# Designing a minibinder against the lipoprotein Blc

The target is the outer membrane lipoprotein Blc from Ignatzschineriaceae.

Target sequence: MRKLLLSLVLGGFVTLGQMASASDVKAVTDFDSQRYLGQWYEIARLPNFFQEKCVGDIAAKYHREGEGIAVVNRCRVADGKMDVATGFATLENSSGSELKVTFLPRYLRWVPFTKGDYWVLRIDPDYQISLVGDPDRKYLWLLSRTPTLPAEVIKDYLNSAKEMGYQLDNIIYTQNSVGDQQ

Starting binder: SLSDEEAAALVEQFEKELSESKDPKAQQMAPNVKEIVRGAAAHSPELLRVLLRIVVILYRAWKRIQAGKGGMSPEDRVEYFPLLPDLHRAANN

The predicted pose of the binder on its target:
Amino acid sequence: MRKLLLSLVLGGFVTLGQMASASDVKAVTDFDSQRYLGQWYEIARLPNFFQEKCVGDIAAKYHREGEGIAVVNRCRVADGKMDVATGFATLENSSGSELKVTFLPRYLRWVPFTKGDYWVLRIDPDYQISLVGDPDRKYLWLLSRTPTLPAEVIKDYLNSAKEMGYQLDNIIYTQNSVGDQQ
Amino acid sequence: SLSDEEAAALVEQFEKELSESKDPKAQQMAPNVKEIVRGAAAHSPELLRVLLRIVVILYRAWKRIQAGKGGMSPEDRVEYFPLLPDLHRAANN
């Protein structure tokens, strides 16, 4: 991930890539968080600090815990082992399309600014494919109930992220064992 | 930058100031700070080290709020945010 420090008030550098209008990042308004529970495979993502170790076979499982959502993430790491991380999500709007997620243990969750935004940006009517990001365009995931998706479906969903102003030059397509290509 | 001993001393001072405060909200925070530090120490030296520095910055922010100067200073924000990935890594090892 590359940051432009410049400020930049030199303005011209920062604004040059914004000739095309992009819509704001916006979570879906018609959403049922109960239907969203269960397992999601990662199909694609933008690079992020939390997943630097992950090489493939990436999935999340969501289940209700109290008034929030328990998160269990797993991924295969370089030595072939599965790494598991547990987290917790709180609903930030009534439908649950805007979540705050932490992977800190409960006694550390009071620390300010440690939760990440998890906004469902697009979801199909059958809750099989989900595009997830944050309002600052820092994170992006394409998730699916299946470990692979057809290329045209992937392109269509990632185009929705482009329309919201995401830069996808560094997008990672996740290597799930069923979808491995030789 | 603070040594581990300096950070621990400042956190102990914060705990004391919170417990002696007449503000009921601050008094409620004092046992939480103490318990959190104890838990981090039991977890690992790395978690304790990171957490102590986080808590020192929060102490400075609290003092600024008491003085009417707003919360975390720009200098403290520069120090604070890089600690958060470190906290995450240390807490989950």

All structures here are computed, so every effect on binding is a prediction rather than a measurement.

## Helices 3 and 4

The binder's Leu51, on helix 3, rests against the target's Leu108 and Trp110. Is p.Leu51Glu deleterious to binding? Yes, severely so in the prediction, and the variant cannot be placed reliably on the target. Burying a carboxylate against hydrophobic side chains probably costs too much.

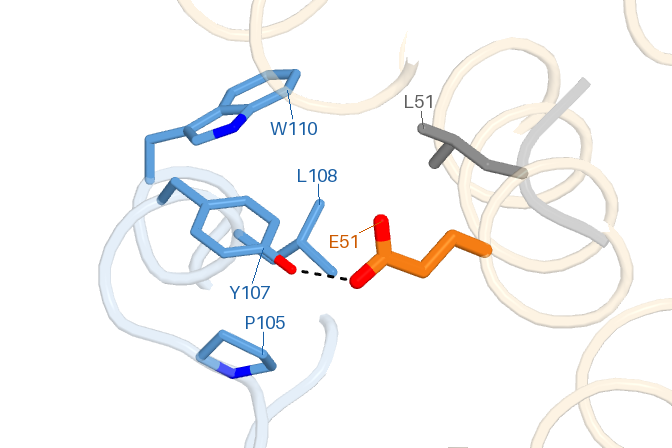
The p.Leu51Glu change near target Leu108 and Trp110, with the old side chain gray, the new one orange and target residues blue. The close-ups each come from a single predicted structure, whose polar contacts are dashed; the text goes by what most predictions agree on, which may be fewer bonds.

On helix 4, the binder's Ala91 touches target Pro105. Does p.Ala91Thr improve binding? No, the predicted effect is roughly neutral, and the baseline, the best design so far, stays. Threonine keeps the same contact, suggesting room for a larger residue but little reward.

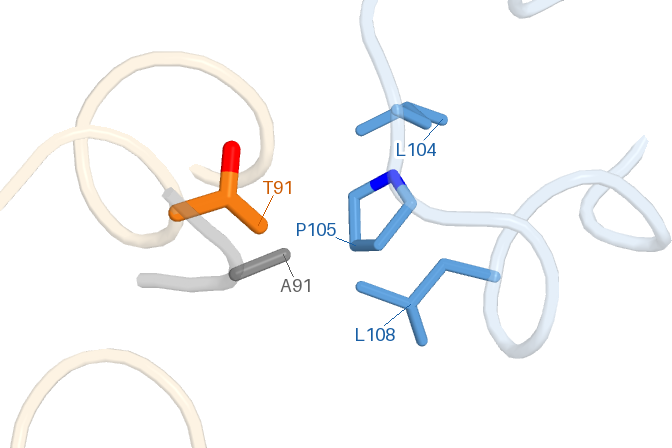
The p.Ala91Thr change beside target Leu104, Pro105 and Leu108.

The binder's Arg89, also on helix 4, lies against target Phe49. Is p.Arg89Pro worth making? Probably not: binding is predicted to fall sharply, and no dependable complex emerges. Proline lacks both arginine's reach and a backbone NH, so it likely distorts the helix.

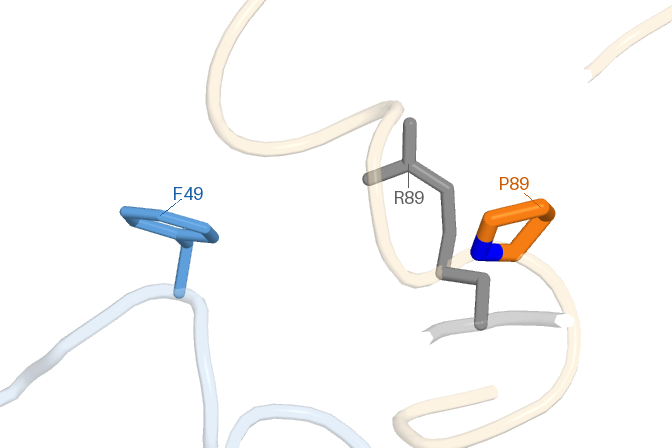
The p.Arg89Pro change beside target Phe49.

The binder's Leu87 nestles against target Leu104 and Val111. Keep or toss p.Leu87Lys? Toss; predicted binding is far worse, with no trustworthy docking position. These greasy neighbours appear to offer a charged amine nothing in exchange for the water it sheds.

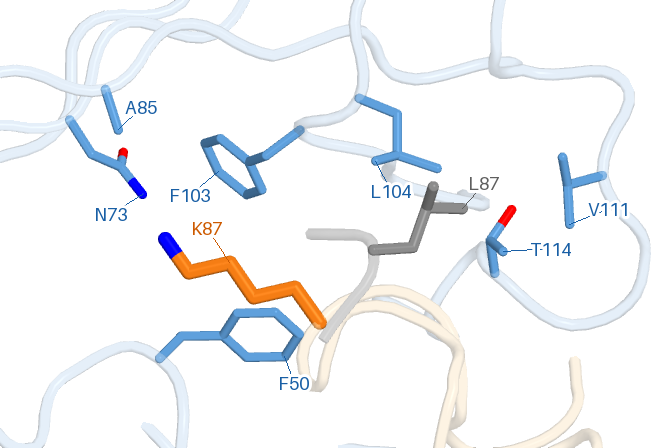
The p.Leu87Lys variant laid onto the baseline's pose, near target Phe103, Leu104 and Val111.

Leu87 is next changed alongside the binder's Leu58, which contacts target Trp110 and Pro112 from helix 3. Is p.Leu58Phe/p.Leu87Tyr a stronger or weaker binder than the baseline? Much weaker, by prediction, and its placement is uncertain. The rings may be too bulky for spaces that suit leucine, though either change could be responsible.

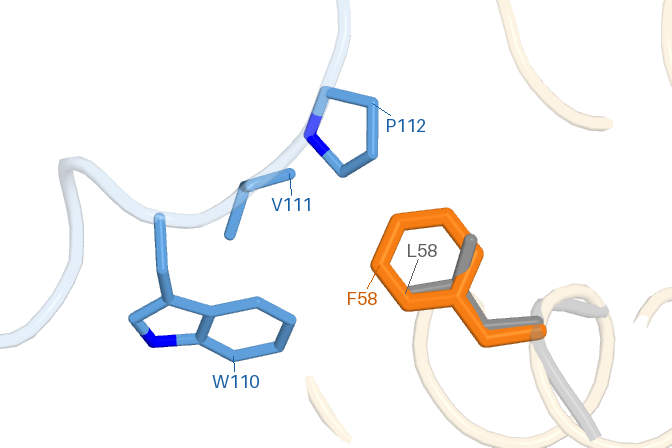
The p.Leu58Phe change laid onto the baseline's pose, near target Trp110, Val111 and Pro112.

## The target's Trp110 and Phe49

The binder's Ile36, on helix 2, meets target Trp110, while Ala91 still touches Pro105. What does p.Ile36Leu/p.Ala91Ile do to complex formation? It is predicted to leave it about unchanged, so the baseline stands.

Leu36 reaches target Leu108 as well as Trp110, and Ile91 stays on Pro105. The binder shifts, bringing its Met29, Asn32 and Val33 onto Trp110, while its Leu47, Leu84 and Leu87 lose target Leu108, Thr114 and Val111, respectively. The gains and losses seem to cancel.

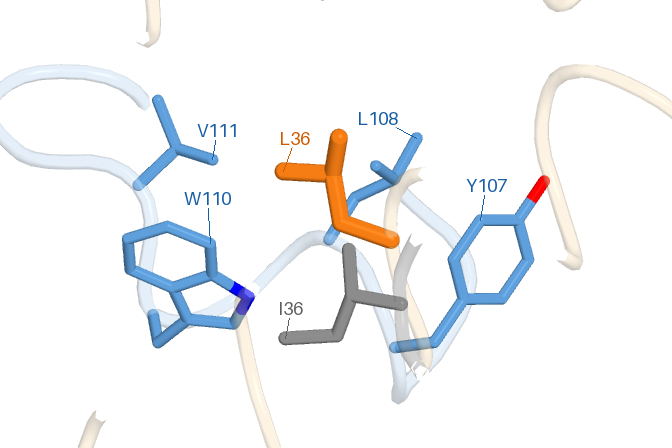
The p.Ile36Leu change near target Tyr107, Leu108 and Trp110.

On helix 4, the binder's Pro85 touches target Phe49, and its His88 touches Phe50 and Leu104. Is p.Pro85Glu/p.His88Val deleterious? No, it is predicted to be advantageous, and the pair enters the baseline.

Glu85 keeps Phe49 and forms a salt bridge with target Lys138. Val88 sits against Phe49 and Leu104, and the binder's Tyr80 gains contact with target Phe113. Charge pairing, a more regular helix without proline and a better hydrophobic fit could all contribute; this round cannot separate them.

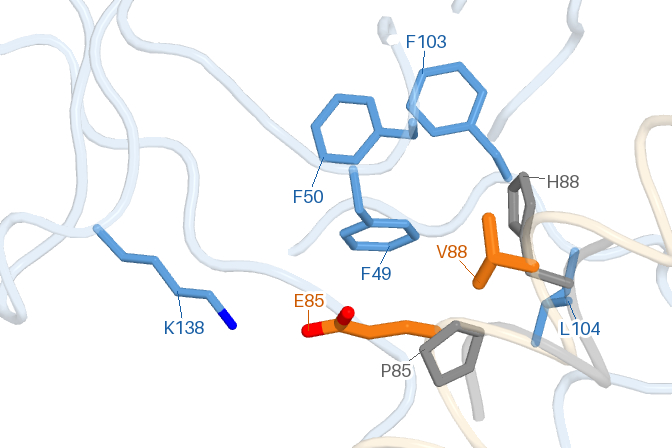
The p.Pro85Glu/p.His88Val changes among target Phe49, Phe50, Leu104 and Lys138.

The binder's His43, in a loop, only grazes target Tyr107, and its Leu47, on helix 3, leans on Leu108. Does p.His43Asn/p.Leu47Tyr improve binding? No, predicted binding gets worse, and the pair is dropped.

Asn43 remains marginal, while Tyr47 trades the Leu108 contact for a hydrogen bond to Tyr107. The binder moves, gaining helix 2 contacts with Trp110 and Tyr107 but losing the Glu85 salt bridge and Leu87's hold on target Val111. The new contacts apparently do not repay those losses.

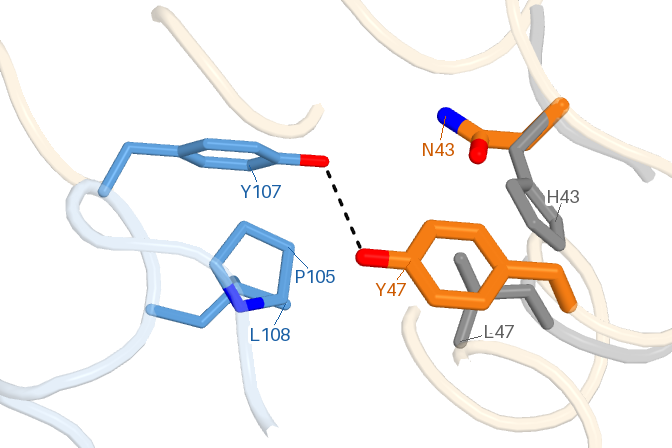
The p.His43Asn/p.Leu47Tyr changes near target Pro105, Tyr107 and Leu108.

In this baseline, the binder's Leu51 contacts target Leu108, and its Glu85 contacts Phe49 and Lys138. Is p.Leu51Met/p.Glu85Lys worth a try? Probably not; a large drop in binding is predicted.

Met51 only brushes target Leu108 and Val111, and Lys85 keeps Phe49 without the salt bridge. Helix 2 gains contacts, but the binder's Leu58 loses Trp110. Looser packing and a positive charge near Lys138 are both plausible causes.

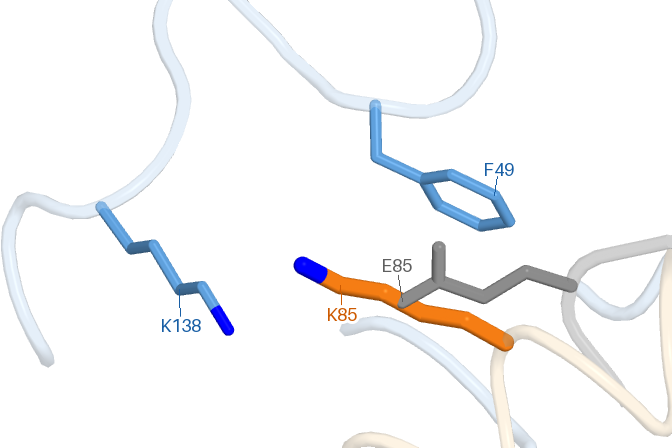
The p.Glu85Lys change near target Phe49 and Lys138.

## Along helix 4 and back to position 47

The binder's Val88 sits against target Phe49 and Leu104. Keep or toss p.Val88Asp? Toss; modelled binding worsens greatly, and no convincing complex forms. Aspartate is close to valine in size, so the likely problem is its charge on a hydrophobic patch.

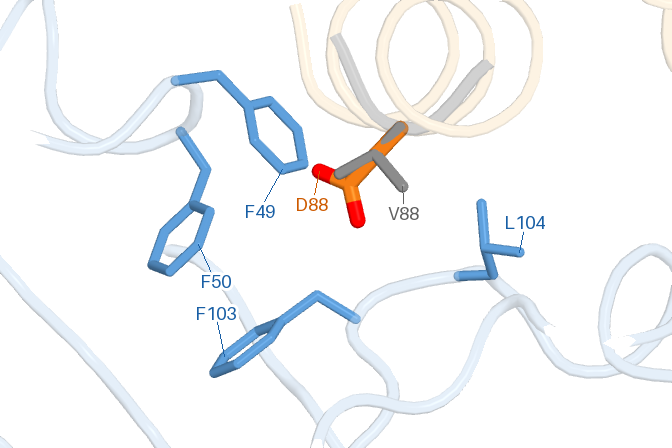
The p.Val88Asp variant laid onto the baseline's pose, near target Phe49, Phe50 and Leu104.

The binder's Leu84 contacts target Phe113 and Thr114, next door to Glu85 on Phe49 and Lys138. Is p.Leu84Glu/p.Glu85Leu stronger or weaker than the baseline? Far weaker in the prediction, with no reliable binding position. The swap preserves composition but puts charge at a packing site and removes Lys138's partner. Either could hurt.

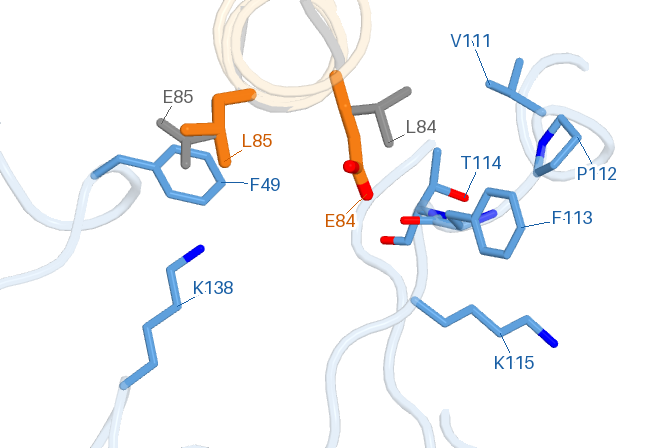
The p.Leu84Glu/p.Glu85Leu variant laid onto the baseline's pose, near target Phe49, Phe113, Thr114 and Lys138.

The binder's Leu47 rests on target Leu108, and its Arg89 now pairs with target Glu52 as well as touching Phe49. How does p.Leu47Phe/p.Arg89Ser affect complex formation? It is predicted to be strongly disfavoured.

Phe47 keeps Leu108, but Ser89 scarcely reaches Phe49 and cannot form a salt bridge. The binder shifts, adding Trp110 contacts while helix 4 loses its links to target Lys138, Val111 and the Phe103 backbone. A bulky ring or a missing arginine might each unsettle that helix.

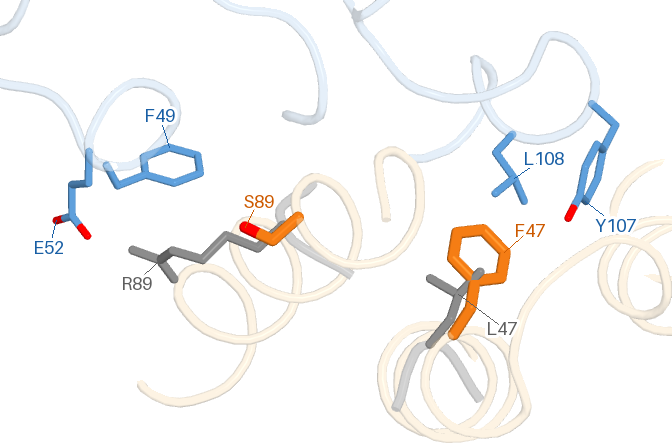
The p.Leu47Phe/p.Arg89Ser changes near target Phe49, Glu52 and Leu108.

Now the binder's Leu47, Leu108's partner, changes alone. Is p.Leu47Asn deleterious? Yes, binding is predicted to weaken.

Asn47 makes no lasting contact with the target. The binder moves toward target Trp110 and Tyr107, losing both the Glu85 and Arg89 salt bridges and Leu87's contact with Val111. Every variant replacing Leu47 has shifted, suggesting that this leucine helps set the docking angle.

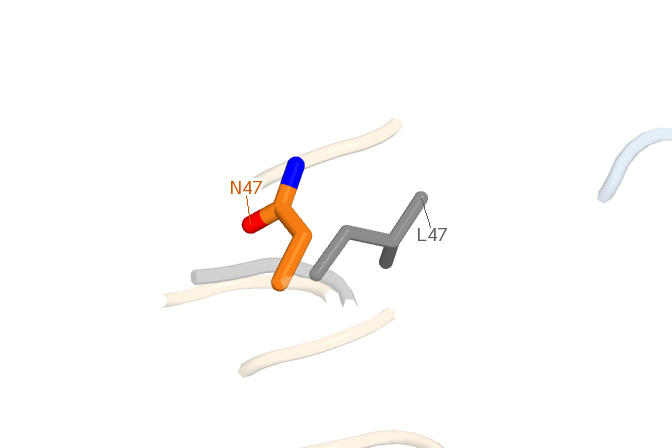
The p.Leu47Asn change, with the old binder laid onto the new pose and no target residue close enough to draw.

## The target's stretch from Tyr107 to Thr114

Back on helix 4, the binder's Leu84 touches target Phe113 and Thr114. Does p.Leu84Met improve binding? No, the prediction is worse. Methionine retains Thr114 but not Phe113, and its long, flexible chain may fit this space poorly.

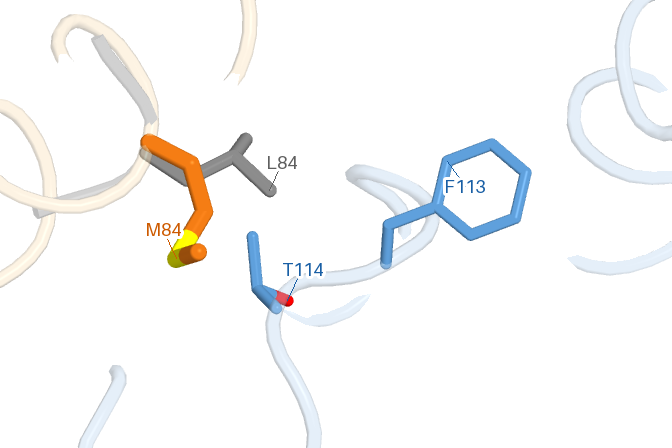
The p.Leu84Met change near target Phe113 and Thr114, with the old binder laid onto the new pose.

The binder's Tyr80 hydrogen-bonds to the backbone of target Pro112 and lies against Phe113. Is p.Tyr80Leu worthwhile? Probably not; predicted binding falls steeply, and the binder's placement becomes unreliable. Leucine offers neither the hydroxyl nor the ring, which together likely anchor this loop of the target.

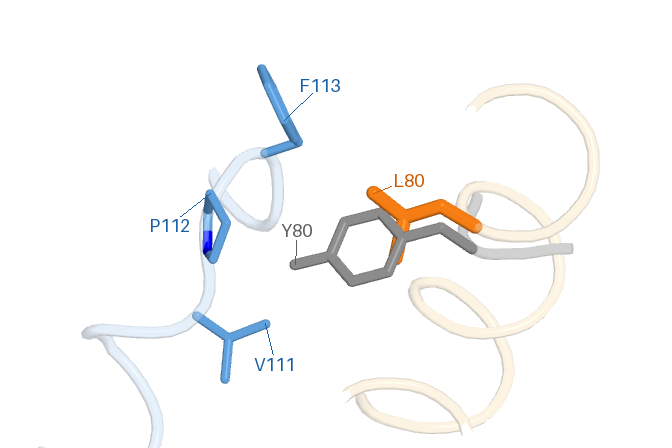
The p.Tyr80Leu change near target Val111, Pro112 and Phe113.

The binder's loop residue His43 makes only glancing contact with target Tyr107. Keep or toss p.His43Tyr? Keep; predicted binding improves, and this becomes the baseline.

Tyr43 settles against Tyr107, and the binder shifts so that its Asn32 meets target Trp110. The larger aromatic ring probably covers a surface that histidine and asparagine hardly reach.

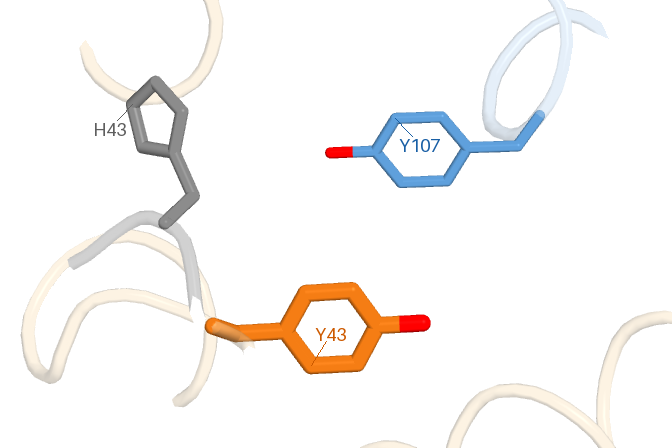
The p.His43Tyr change beside target Tyr107.

On helix 2, the binder's Val33 just brushes target Trp110. Is p.Val33Trp stronger or weaker than the baseline? Neither; it is predicted to be about on par and is not carried forward. Trp33 finds no steady partner on the target, although the binder's Leu51 regains Trp110. Extra bulk seems to earn little unless it lands on something.

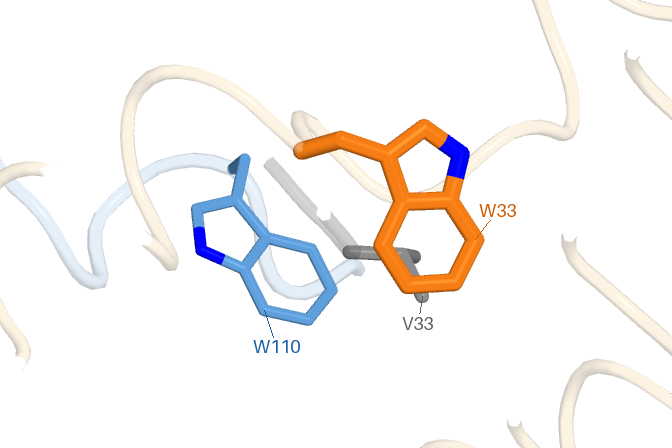
The p.Val33Trp change near target Trp110.

The binder's Leu84 still contacts target Phe113 and Thr114. What does p.Leu84Val do to complex formation? It is predicted to favour it, and valine joins the baseline.

Val84 keeps Thr114, and the binder's Val33 now sits properly against target Trp110. Valine gives up Phe113 just as methionine did, so that contact cannot explain their opposite outcomes. A compact side chain may let the binder seat more comfortably.

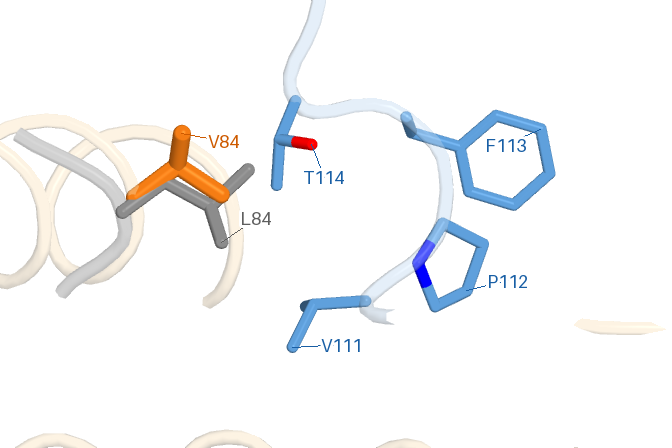
The p.Leu84Val change near target Pro112, Phe113 and Thr114.

## The whole interface

The best design carries p.His43Tyr/p.Leu84Val/p.Pro85Glu/p.His88Val. It is predicted to bind far better than the starting design, with a confidently modelled interface.

Final binder: SLSDEEAAALVEQFEKELSESKDPKAQQMAPNVKEIVRGAAAYSPELLRVLLRIVVILYRAWKRIQAGKGGMSPEDRVEYFPLVEDLVRAANN

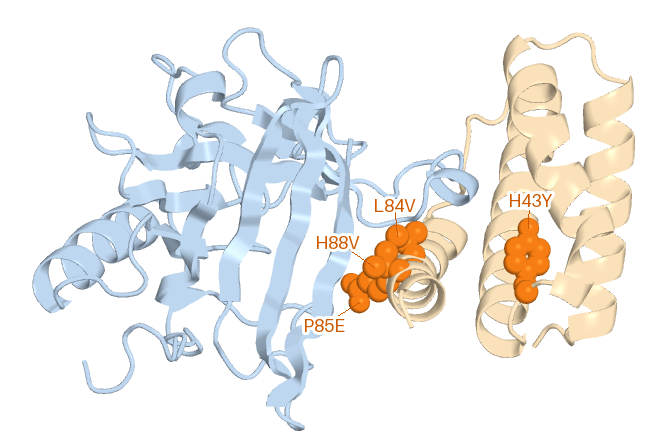
The final complex, with the target pale blue, the binder pale orange and side chains that differ from the start as orange spheres.

The predictions favour a mostly hydrophobic surface covering the target from Phe103 to Thr114, plus Phe49. On the binder's helix 3, they favour keeping leucines at 47 and 51 against target Leu108, and at 58 against Pro112. Tyrosine at binder position 43 suits target Tyr107, while Met29, Asn32, Val33 and Ile36 of helix 2 gather around target Trp110.

On helix 4, the models favour Tyr80 for its hydrogen bond to the target's Pro112 backbone and its contact with Phe113. Compact Val84 suits target Thr114, Leu87 suits Leu104 and Val111, and Val88 suits Leu104. The binder's Phe81 on Phe113 and its Asn92 bond to the Phe103 backbone persist but were never varied. Position 91 tolerates modestly larger residues.

Glutamate is the favoured choice at binder position 85, though it was never tested alone and its salt bridge to target Lys138 is not a steady feature of the final model, where it rests on Phe49. Arg89 also appears worth keeping.

The predictions argue against charge at binder positions 51, 87 and 88, proline at 89, asparagine at 47, leucine at 80 and methionine at 84. With less certainty, since these came in pairs, they also disfavour glutamate at 84 and aromatic rings in place of leucines 47, 58 and 87.